# Redesigning a Three-Helix Binder, One Variant at a Time

The target is 2-amino-4-hydroxy-6-hydroxymethyldihydropteridine diphosphokinase from the Terrabacteria group, an enzyme of folate synthesis. The binder is a 70-residue minibinder.

Target sequence: MNRDLAYVALGSNLGDPLQQLRLAVQKLRRLGEVAARSSLYRSPAQGGPPGQPDYLNAVVALDPFPPYRSPLELLGALLAIEQEAGRVRRIRWEARTLDLDLLAMGSRILNSPELTLPHPRMMERAFVLAPLGEIAPDWRHPETGVGVKEALISLDQSWLERTTLGWE

Starting binder sequence: MEDFDRLDEYFSEETKIRLLRLLARAVGYDIARLAAGGSDMSDDDRDRILDKITRRLRAIEALARALARQ

The two are predicted to dock like this:
């Protein structure tokens, strides 16, 4: 595991999710080098009425530029990118979502109310662990030592489709 | 203390206020998503949005308390 890499989960399920994720990665390049991008994964929304749009999910490994090696600075930048996506949605006439979640920054453990690292829900989410395991197969939770592949095996991932969609 | 992280000591008042503004807008957006979804929202979407709201409110409270101590 590269000690300095930040892992960011991306998700979208409304409007044009593919375009939302492509634009988000372009904006992440303002914050650092994009060292790796997972495949795009599709999953149905669980529960609720039929006809719910599918999610597209991915994980990106980011090597942050120095200001964004600070966890709160990176969190703020990710929040700003999410909010930029909201403005674009208004122009394009459809409600859209873009979710950017900071999963981990190297082996850092933060247990503060401002930010918890690693992300407290990541080990429960196949749509996070599958793309993470693709680009960081040796990743281990720094607090528990549980590996990404080990955690993924314990989850139902039968509904998750690794797509052939491209980033460009 | 492992849960206590002196993050507020590493950031200016301006940075804390900027983060508060960004988090507040994010919470407002998340609440709007819940309202628009109603009974048509999937359980997964509802749970994700509620989790985000809860965590972001905790972050807002922590940042606000840090500013009040100054």
């Amino acid at each position: 595991m590269n000690r300095d890499l930040a892992y960011v989960a991306l998700g979208s399920n409304l409007g044009d999710p593919l375009q939302q994720l492509r634009l988000a990665v372009q904006k992440l390049r303002r914050l650092g080098e994009v060292a790796a991008r997972s495949s795009l994964y599709r999953s149905p929304a669980q529960g609720g009425p039929p006809g719910q749009p599918d999610y597209l999910n991915a994980v990106v490994a980011l090597d942050p530029f120095p200001p964004y090696r600070s966890p709160l600075e990176l969190l703020g930048a990710l929040l700003a990118i999410e909010q930029e996506a909201g403005r674009v949605r208004r122009i394009r006439w459809e409600a859209r979502t873009l979710d950017l979640d900071l999963l981990a920054m190297g082996s850092r453990i933060l247990n503060s109310p401002e930010l918890t690292l690693p992300h407290p829900r990541m080990m429960e989410r196949a749509f996070v662990l599958a793309p993470l395991g693709e680009i960081a197969p040796d990743w281990r939770h720094p607090e528990t030592g549980v590996g990404v592949k080990e955690a993924l095996i314990s989850l139902d991932q039968s509904w998750l489709e690794r797509t052939t969609l491209g980033w460009e | 203390m492992e849960d206590f992280d002196r993050l507020d000591e590493y950031f200016s008042e301006e940075t804390k206020i900027r983060l508060l503004r960004l988090l507040a807008r994010a919470v407002g957006y998340d609440i709007a998503r819940l309202a628009a979804g109603g009974s048509d929202m999937s359980d997964d979407d509802r749970d994700r949005i509620l989790d985000k709201i809860t965590r972001r409110l905790r972050a807002i409270e922590a940042l606000a308390r840090a500013l009040a101590r100054q």

Every structure and every change in binding described here is computed, not measured.

The starting design is modelled as three helices, each touching a different part of the target. On helix 2, L19, L22 and L23 lie along a greasy target helix, around the target's L72, G76, L79 and A80. Nearby, the binder's R18 pairs with the target's E73, and R33 with D99. Helix 3 carries the charged work: K52 faces the target's acids E82, D99 and D101, R56 also pairs with E82, and D51 pairs with R121. The start of helix 3 meets the loop at the target's Q46 and G47, while its far end rests on P113 and E114. Helix 1 contributes little beyond L7, which sits on L72, as does F11 in the loop that follows.

Each variant below is built on the current lead, which changes only when a variant is predicted to bind better.

## 1. E2N + F4S + A36E

If we introduce E2N + F4S + A36E, should we expect the binder to improve? In the starting design, none of the three residues has a steady contact with the target: E2 and F4 lie at the start of the chain, and A36 is near the end of helix 2.

No, expect no meaningful change in predicted binding. N2, S4 and E36 make no steady contact either, which probably explains the flat result. The starting design remains the current lead.

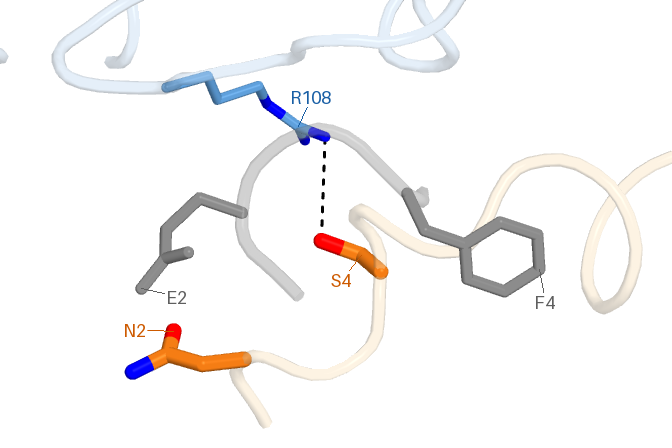
F4S and E2N in close-up, with the old binder laid onto the new pose: old side chains gray, new ones orange, and the target's R108 blue. Dashes in these pictures mark polar contacts in a single prediction; only those that persist from model to model count as bonds in the text.

## 2. D43G + R56L + L63I

Is D43G + R56L + L63I predicted to weaken binding? All three sit on helix 3. D43 shares a backbone hydrogen bond with the target's Q46 and lies against G47, R56 forms a salt bridge with E82, and L63 rests on E114.

Yes, it is. G43 and L56 have no steady contact, while I63 still rests on E114. Leucine has no charge to offer E82, so the lost salt bridge may matter, but the loss at G43 could contribute as much. The lead is unchanged.

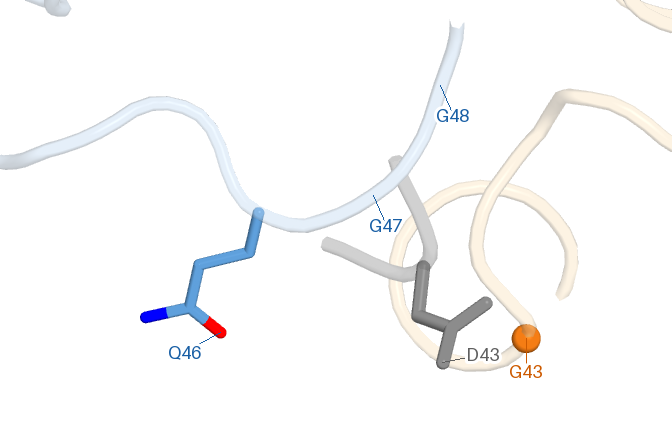
D43G in close-up, with the target's Q46, G47 and G48.

## 3. D8L + K52R

True or false: relative to the current lead, D8L + K52R is predicted to favor binding to the target. D8, on helix 1, has no steady contact. K52, in the middle of helix 3, forms salt bridges with the target's E82, D99 and D101.

False; it is predicted to disfavor binding, and by a large margin. L8 only grazes L72, and R52 keeps just the bridge to D99. F4 gains contacts with E114 and L115, but A62 and L63 lose some of theirs at the other end. The same charge is evidently not enough to preserve K52's pairings, a plausible cause that D8L prevents us from isolating. The lead stands.

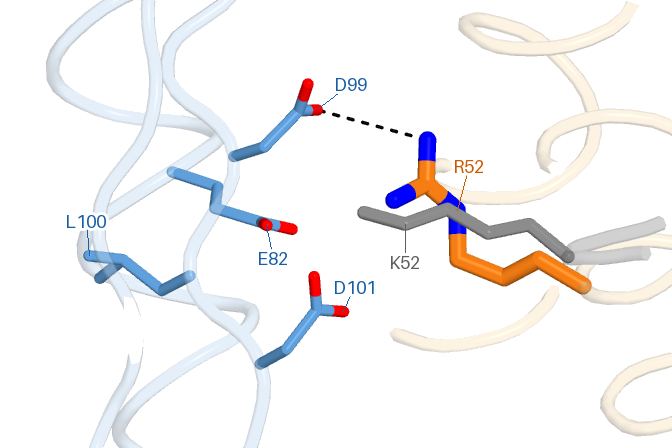
K52R in close-up, with the target's E82, D99, L100 and D101.

## 4. L22D + D43K

Does L22D + D43K bring about stronger predicted binding than that of the current lead? L22, on helix 2, nestles among the target's G76, L79 and A80, and its backbone hydrogen-bonds to Q83. D43 makes its backbone bond to Q46 and touches G47.

No, binding is predicted to weaken. D22 keeps only L79, and K43 merely brushes Q46. A charged side chain is a poor match for a greasy surface, which probably counts against D22, though K43 loses contacts too. The lead does not change.

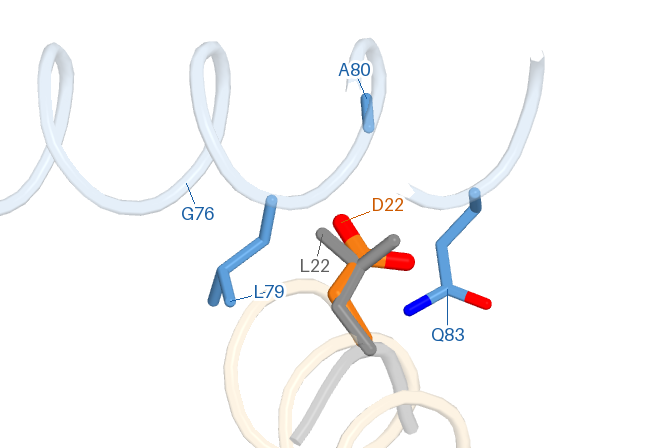
L22D in close-up, with the target's G76, L79, A80 and Q83.

## 5. D3E + F11N + L22K

If we introduce D3E + F11N + L22K, should we expect the binder to improve? D3 has no steady contact. F11 covers the target's S70 and L72, and L22 fills its place by G76, L79 and A80.

No, expect a steep decline in predicted binding. The model cannot place this variant with confidence, so there are no new contacts to interpret. Two greasy residues have become polar or charged where the target is largely greasy, a likely reason for the failure, but the shares of F11N and L22K cannot be separated. The lead remains the starting design.

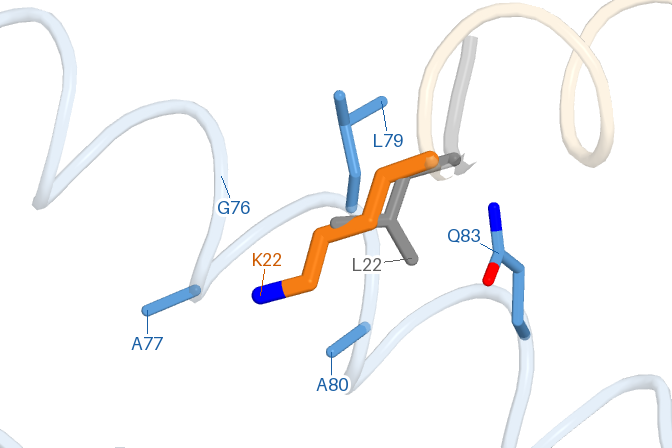
L22K in close-up, with the target's G76, A77, L79, A80 and Q83.

## 6. R25T + D44F

Is R25T + D44F predicted to weaken binding? R25, on helix 2, only skims the target's Q83. D44, near the start of helix 3, touches Q46 and shares a backbone hydrogen bond with it.

No, it is predicted to strengthen it. T25 now rests on Q83. F44 gives up Q46 and sits against F127 instead, and the binder's R48 gains a salt bridge with D99. Pairing one aromatic ring with another may account for part of the gain, but the two mutations are not tested apart. Both are carried forward in the new lead.

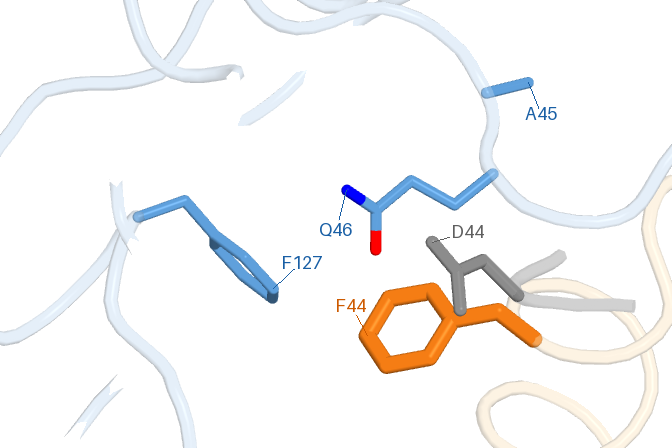
D44F in close-up, with the target's A45, Q46 and F127.

## 7. E2N + F11L

True or false: relative to the current lead, E2N + F11L is predicted to favor binding to the target. E2 has no steady contact, and F11 lies on the target's S70 and L72.

True, according to the prediction. N2 still has no steady contact, while L11 stays on L72 and trades S70 for E73. Leucine is a good greasy partner for L72, but so was phenylalanine, so the contacts do not really explain the gain. Both mutations join the lead, which now carries N2, L11, T25 and F44.

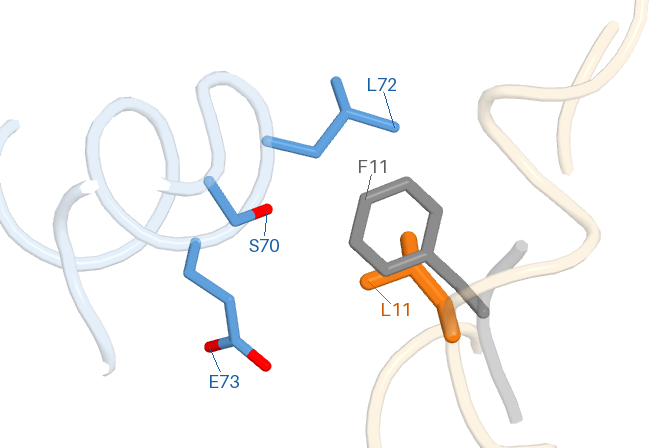
F11L in close-up, with the target's S70, L72 and E73.

## 8. L7H + R33L

Does L7H + R33L bring about stronger predicted binding than that of the current lead? L7, on helix 1, sits against the target's L72 and L110. R33, towards the end of helix 2, forms a salt bridge with D99.

No, binding is predicted to weaken. H7 holds on to L110 but loses L72, and L33 turns to W93 and E94. Leucine cannot pair with an acid, so losing the D99 bridge is a reasonable suspect, alongside the poorer greasy contact at position 7. The lead is kept.

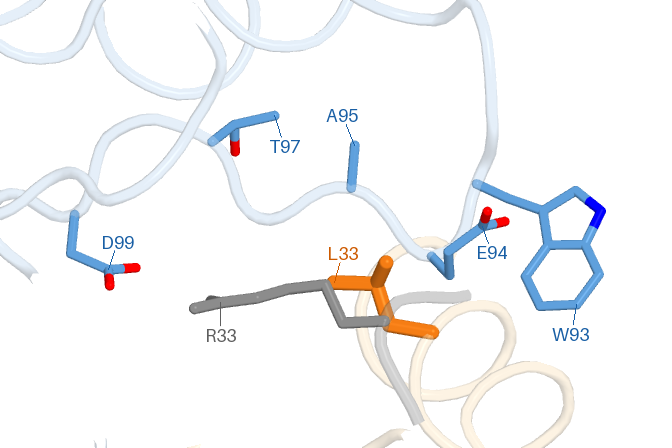
R33L in close-up, with the target's W93, E94, A95, T97 and D99.

## 9. L19Q + F44Q

If we introduce L19Q + F44Q, should we expect the binder to improve? L19, on helix 2, rests on the target's L72, and F44 on F127.

No, expect a marked decline in predicted binding. The side chain of Q19 hydrogen-bonds to the backbone of L72, and Q44 regains a backbone bond with Q46. These polar contacts evidently do not compensate for two greasy side chains lost at once, though which loss costs more is unknown. The lead stays put.

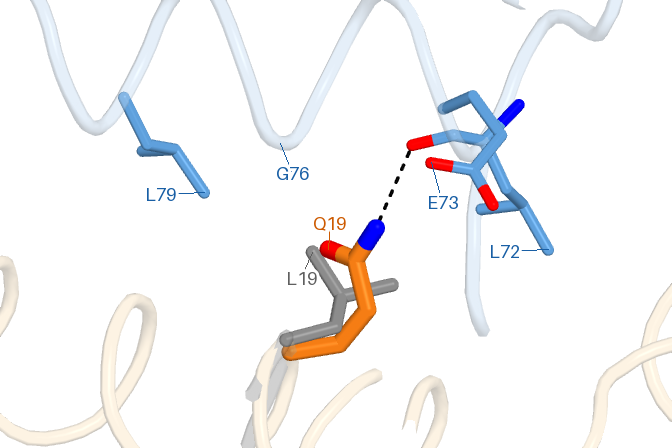
L19Q in close-up, with the target's L72, E73, G76 and L79.

## 10. R33W + S39L

Is R33W + S39L predicted to weaken binding? R33 pairs with the target's D99, and S39, in the loop before helix 3, just grazes P49.

Yes, it is. W33 only brushes W93 and R96, and L39 has no steady contact. D43 recovers its contacts with Q46 and G47, yet L7 loses L110. Tryptophan is uncharged and cannot replace the salt bridge to D99, which may be the main cost. The lead is unaltered.

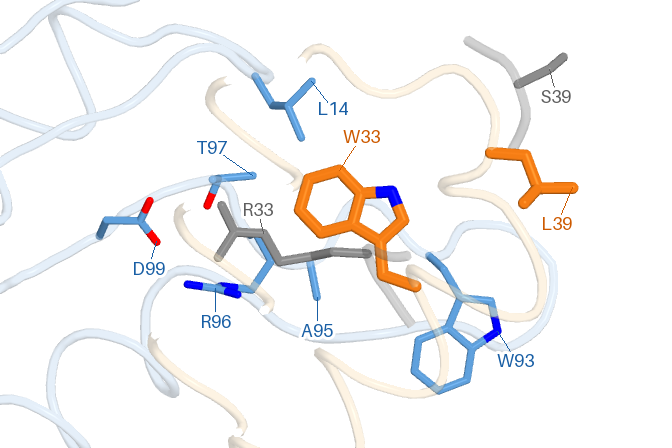
R33W and S39L in close-up, with the target's L14, W93, A95, R96, T97 and D99.

## 11. L22T + L63R

True or false: relative to the current lead, L22T + L63R is predicted to favor binding to the target. L22 occupies its greasy site by G76, L79 and A80, with a backbone bond to Q83, and L63 lies on E114.

False; it is predicted to disfavor binding strongly. T22 keeps L79 and the backbone bond but loses G76 and A80, while R63 adds a salt bridge with E114. Threonine is smaller and more polar than leucine, so a poorly filled site is the likelier cause, since R63 appears to gain a contact. The lead holds.

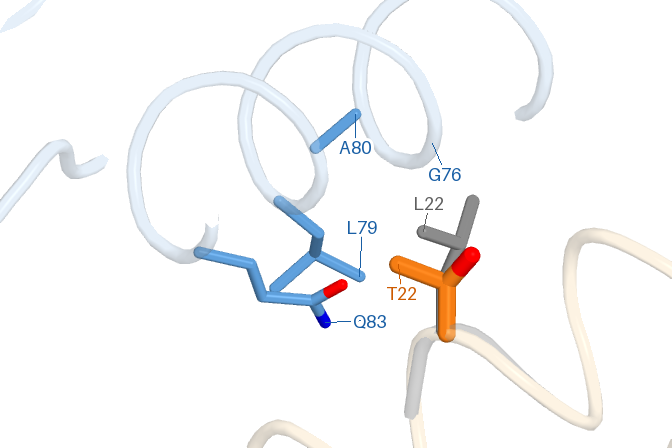
L22T in close-up, with the target's G76, L79, A80 and Q83.

## 12. R33Y + D43E + R56E

Does R33Y + D43E + R56E bring about stronger predicted binding than that of the current lead? R33 pairs with the target's D99 and R56 with E82, while D43 only skims Q46 and G47.

No, binding is predicted to weaken. Y33 rests on A95, E43 makes a backbone bond with G47, and E56 pairs with R96 instead. Several contacts are gained, so their number is a poor guide here. Both original arginine bridges to target acids are gone, which may outweigh the gains. The lead persists.

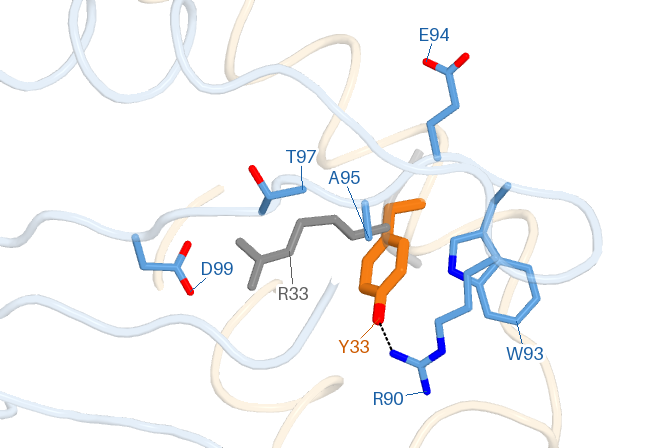
R33Y in close-up, with the target's R90, W93, E94, A95, T97 and D99.

## 13. F4G + R56Y

If we introduce F4G + R56Y, should we expect the binder to improve? In the current lead, F4 touches the target's L110 and its backbone hydrogen-bonds to S112. R56 pairs with E82.

No, expect no meaningful change in predicted binding. G4 loses its steady contacts, and Y56 swaps the salt bridge for a place against L79. That greasy contact may offset some of what is lost, but the contacts alone do not settle why the result is level. The lead is retained.

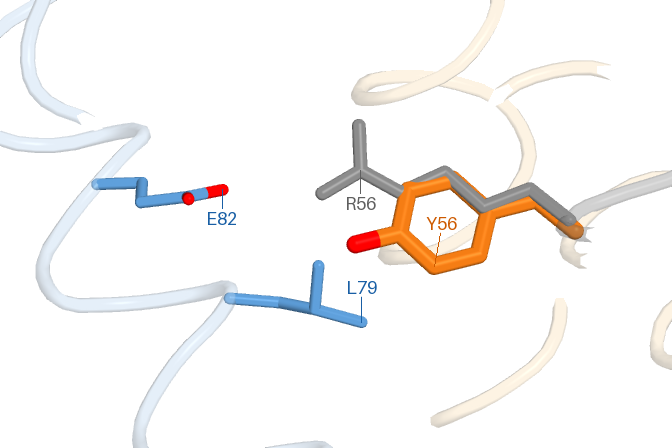
R56Y in close-up, with the target's L79 and E82.

## 14. L19R + F44L

Is L19R + F44L predicted to weaken binding? L19 covers the target's L72, and F44 sits on F127.

Yes, and the predicted loss is large. L44 stays on F127. R19 reaches G76 and its side chain bonds to the backbone of L72, while L22 loses its own contact with G76. Placing a charge beside greasy L72 is a likely fault, although F44L may add to it. The lead is not replaced.

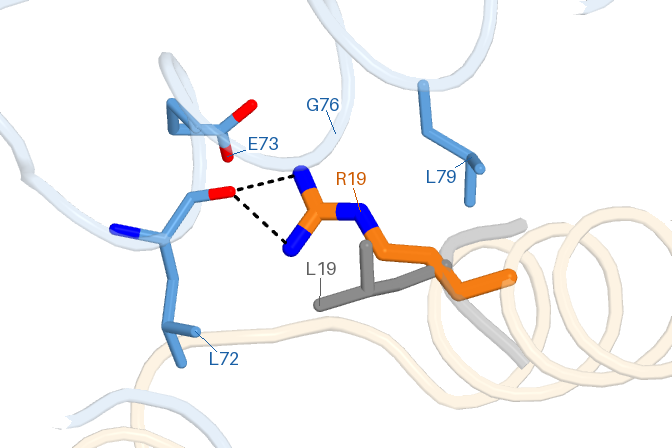
L19R in close-up, with the target's L72, E73, G76 and L79.

## 15. L22A + L23Y + K52E

True or false: relative to the current lead, L22A + L23Y + K52E is predicted to favor binding to the target. L22 sits by G76, L79 and A80, L23 touches L79, and K52 pairs with D99 and D101.

False; it is predicted to disfavor binding severely. No trustworthy placement emerges, so the new contacts cannot be read. K52E would set an acid among the target's acids, where like charges repel, but the changes at L22 and L23 may be just as harmful. The lead goes on as before.

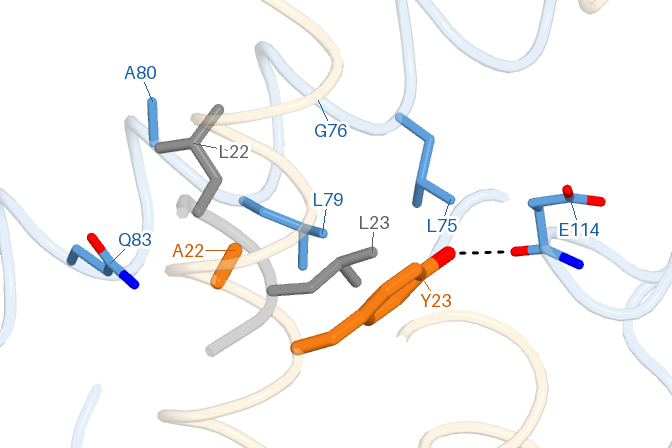
L22A and L23Y in close-up, with the target's L75, G76, L79, A80, Q83 and E114.

## 16. D8L + S39E + D45A

Does D8L + S39E + D45A bring about stronger predicted binding than that of the current lead? D8 sits near the target's E114, acid beside acid. S39 barely reaches P49, and D45, on helix 3, hydrogen-bonds to Y55.

Yes, the prediction is for tighter binding. L8 settles on L72, E39 has no steady contact, and A45 only grazes Q46. N2 now reaches S112 and E114, and D3 reaches L110, although L19 loses L72 and D51 loses R121. Replacing a repelled acid with a greasy residue near L72 is a plausible source of the gain, but the three mutations are not tested apart. All of them enter the lead.

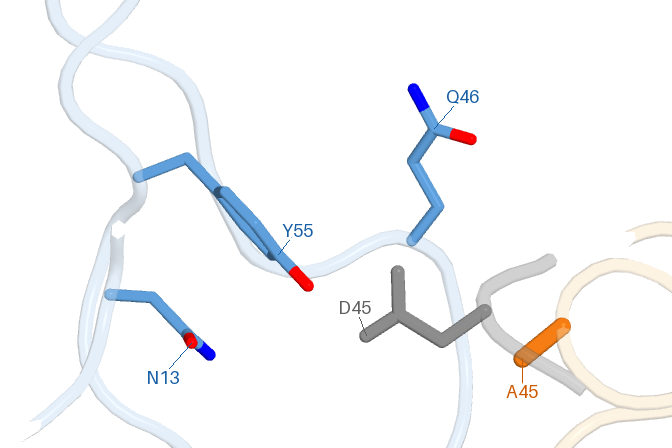
D45A in close-up, with the target's N13, Q46 and Y55.

## 17. D3A + R55K + R58H

If we introduce D3A + R55K + R58H, should we expect the binder to improve? D3 lies on the target's L110, and its side chain bonds to the backbone of N111. R55 lightly touches P113, E114 and P120, and R58 rests on P113.

No, expect a sharp decline in predicted binding. A3 only brushes L110, K55 bonds to T116, and H58 covers P113 and E114. N2 and F4 both lose S112. Alanine cannot make D3's side-chain hydrogen bond, so the weakened helix 1 contacts may be to blame, though the helix 3 changes are not ruled out. The lead from the previous variant stands.

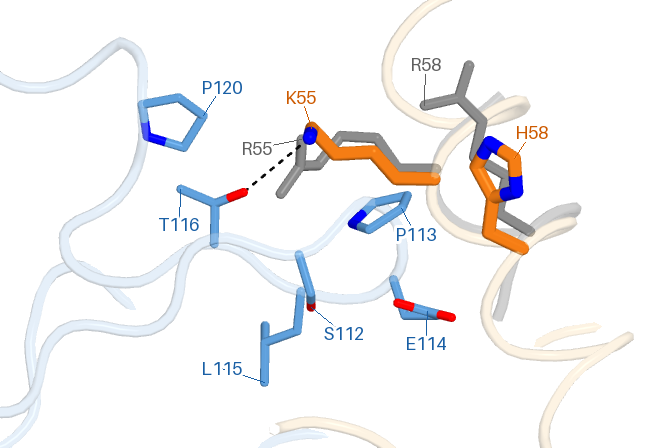
R55K and R58H in close-up, with the target's S112, P113, E114, L115, T116 and P120.

## The best design and what this target wants

The best design overall is the starting binder with E2N, D8L, F11L, R25T, S39E, D44F and D45A. It is predicted to bind far better than the start.

Final binder sequence: MNDFDRLLEYLSEETKIRLLRLLATAVGYDIARLAAGGEDMSDFARDRILDKITRRLRAIEALARALARQ

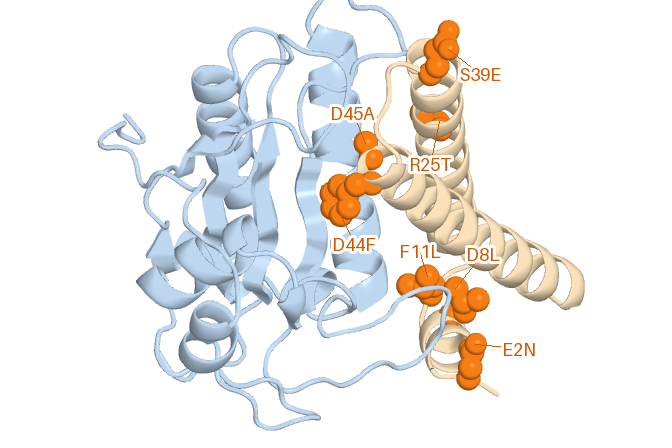
The whole final complex, with the target pale blue, the binder pale orange, and the side chains that differ from the start shown as orange spheres.

The predictions favor a greasy face on helix 2. L22 belongs against the target's G76, L79 and A80: aspartate, lysine, threonine and alanine all fare worse there, though always alongside other mutations. L19 should also stay greasy, since glutamine and arginine both accompany large losses, each time with a change at F44. Around the target's L72, leucine at positions 7, 8 and 11 fits the best design. D8L appears in one poor variant and one good one, so its value may depend on its partners.

Opposite the target's acids D99 and D101, the predictions favor lysine at K52; arginine and glutamate both appear in far weaker variants. R33 is best left alone, as leucine, tryptophan and tyrosine all come with losses. Its bridge to D99 may not be the whole reason, because the final model no longer shows it and places R33 near the target's R96. R56 looks more tolerant: leucine and glutamate come with losses, but tyrosine with none overall.

At the start of helix 3, phenylalanine at position 44 is favored over the original aspartate, with the caveat that R25T arrived with it. At the start of the chain, N2 and D3 make polar contacts with the target's S112, E114 and N111 that seem worth keeping.

What to avoid, then, is polar or charged side chains against the greasy helix, and acids facing the target's acids. A new contact is also no guarantee: several variants gain some and are still predicted to bind worse.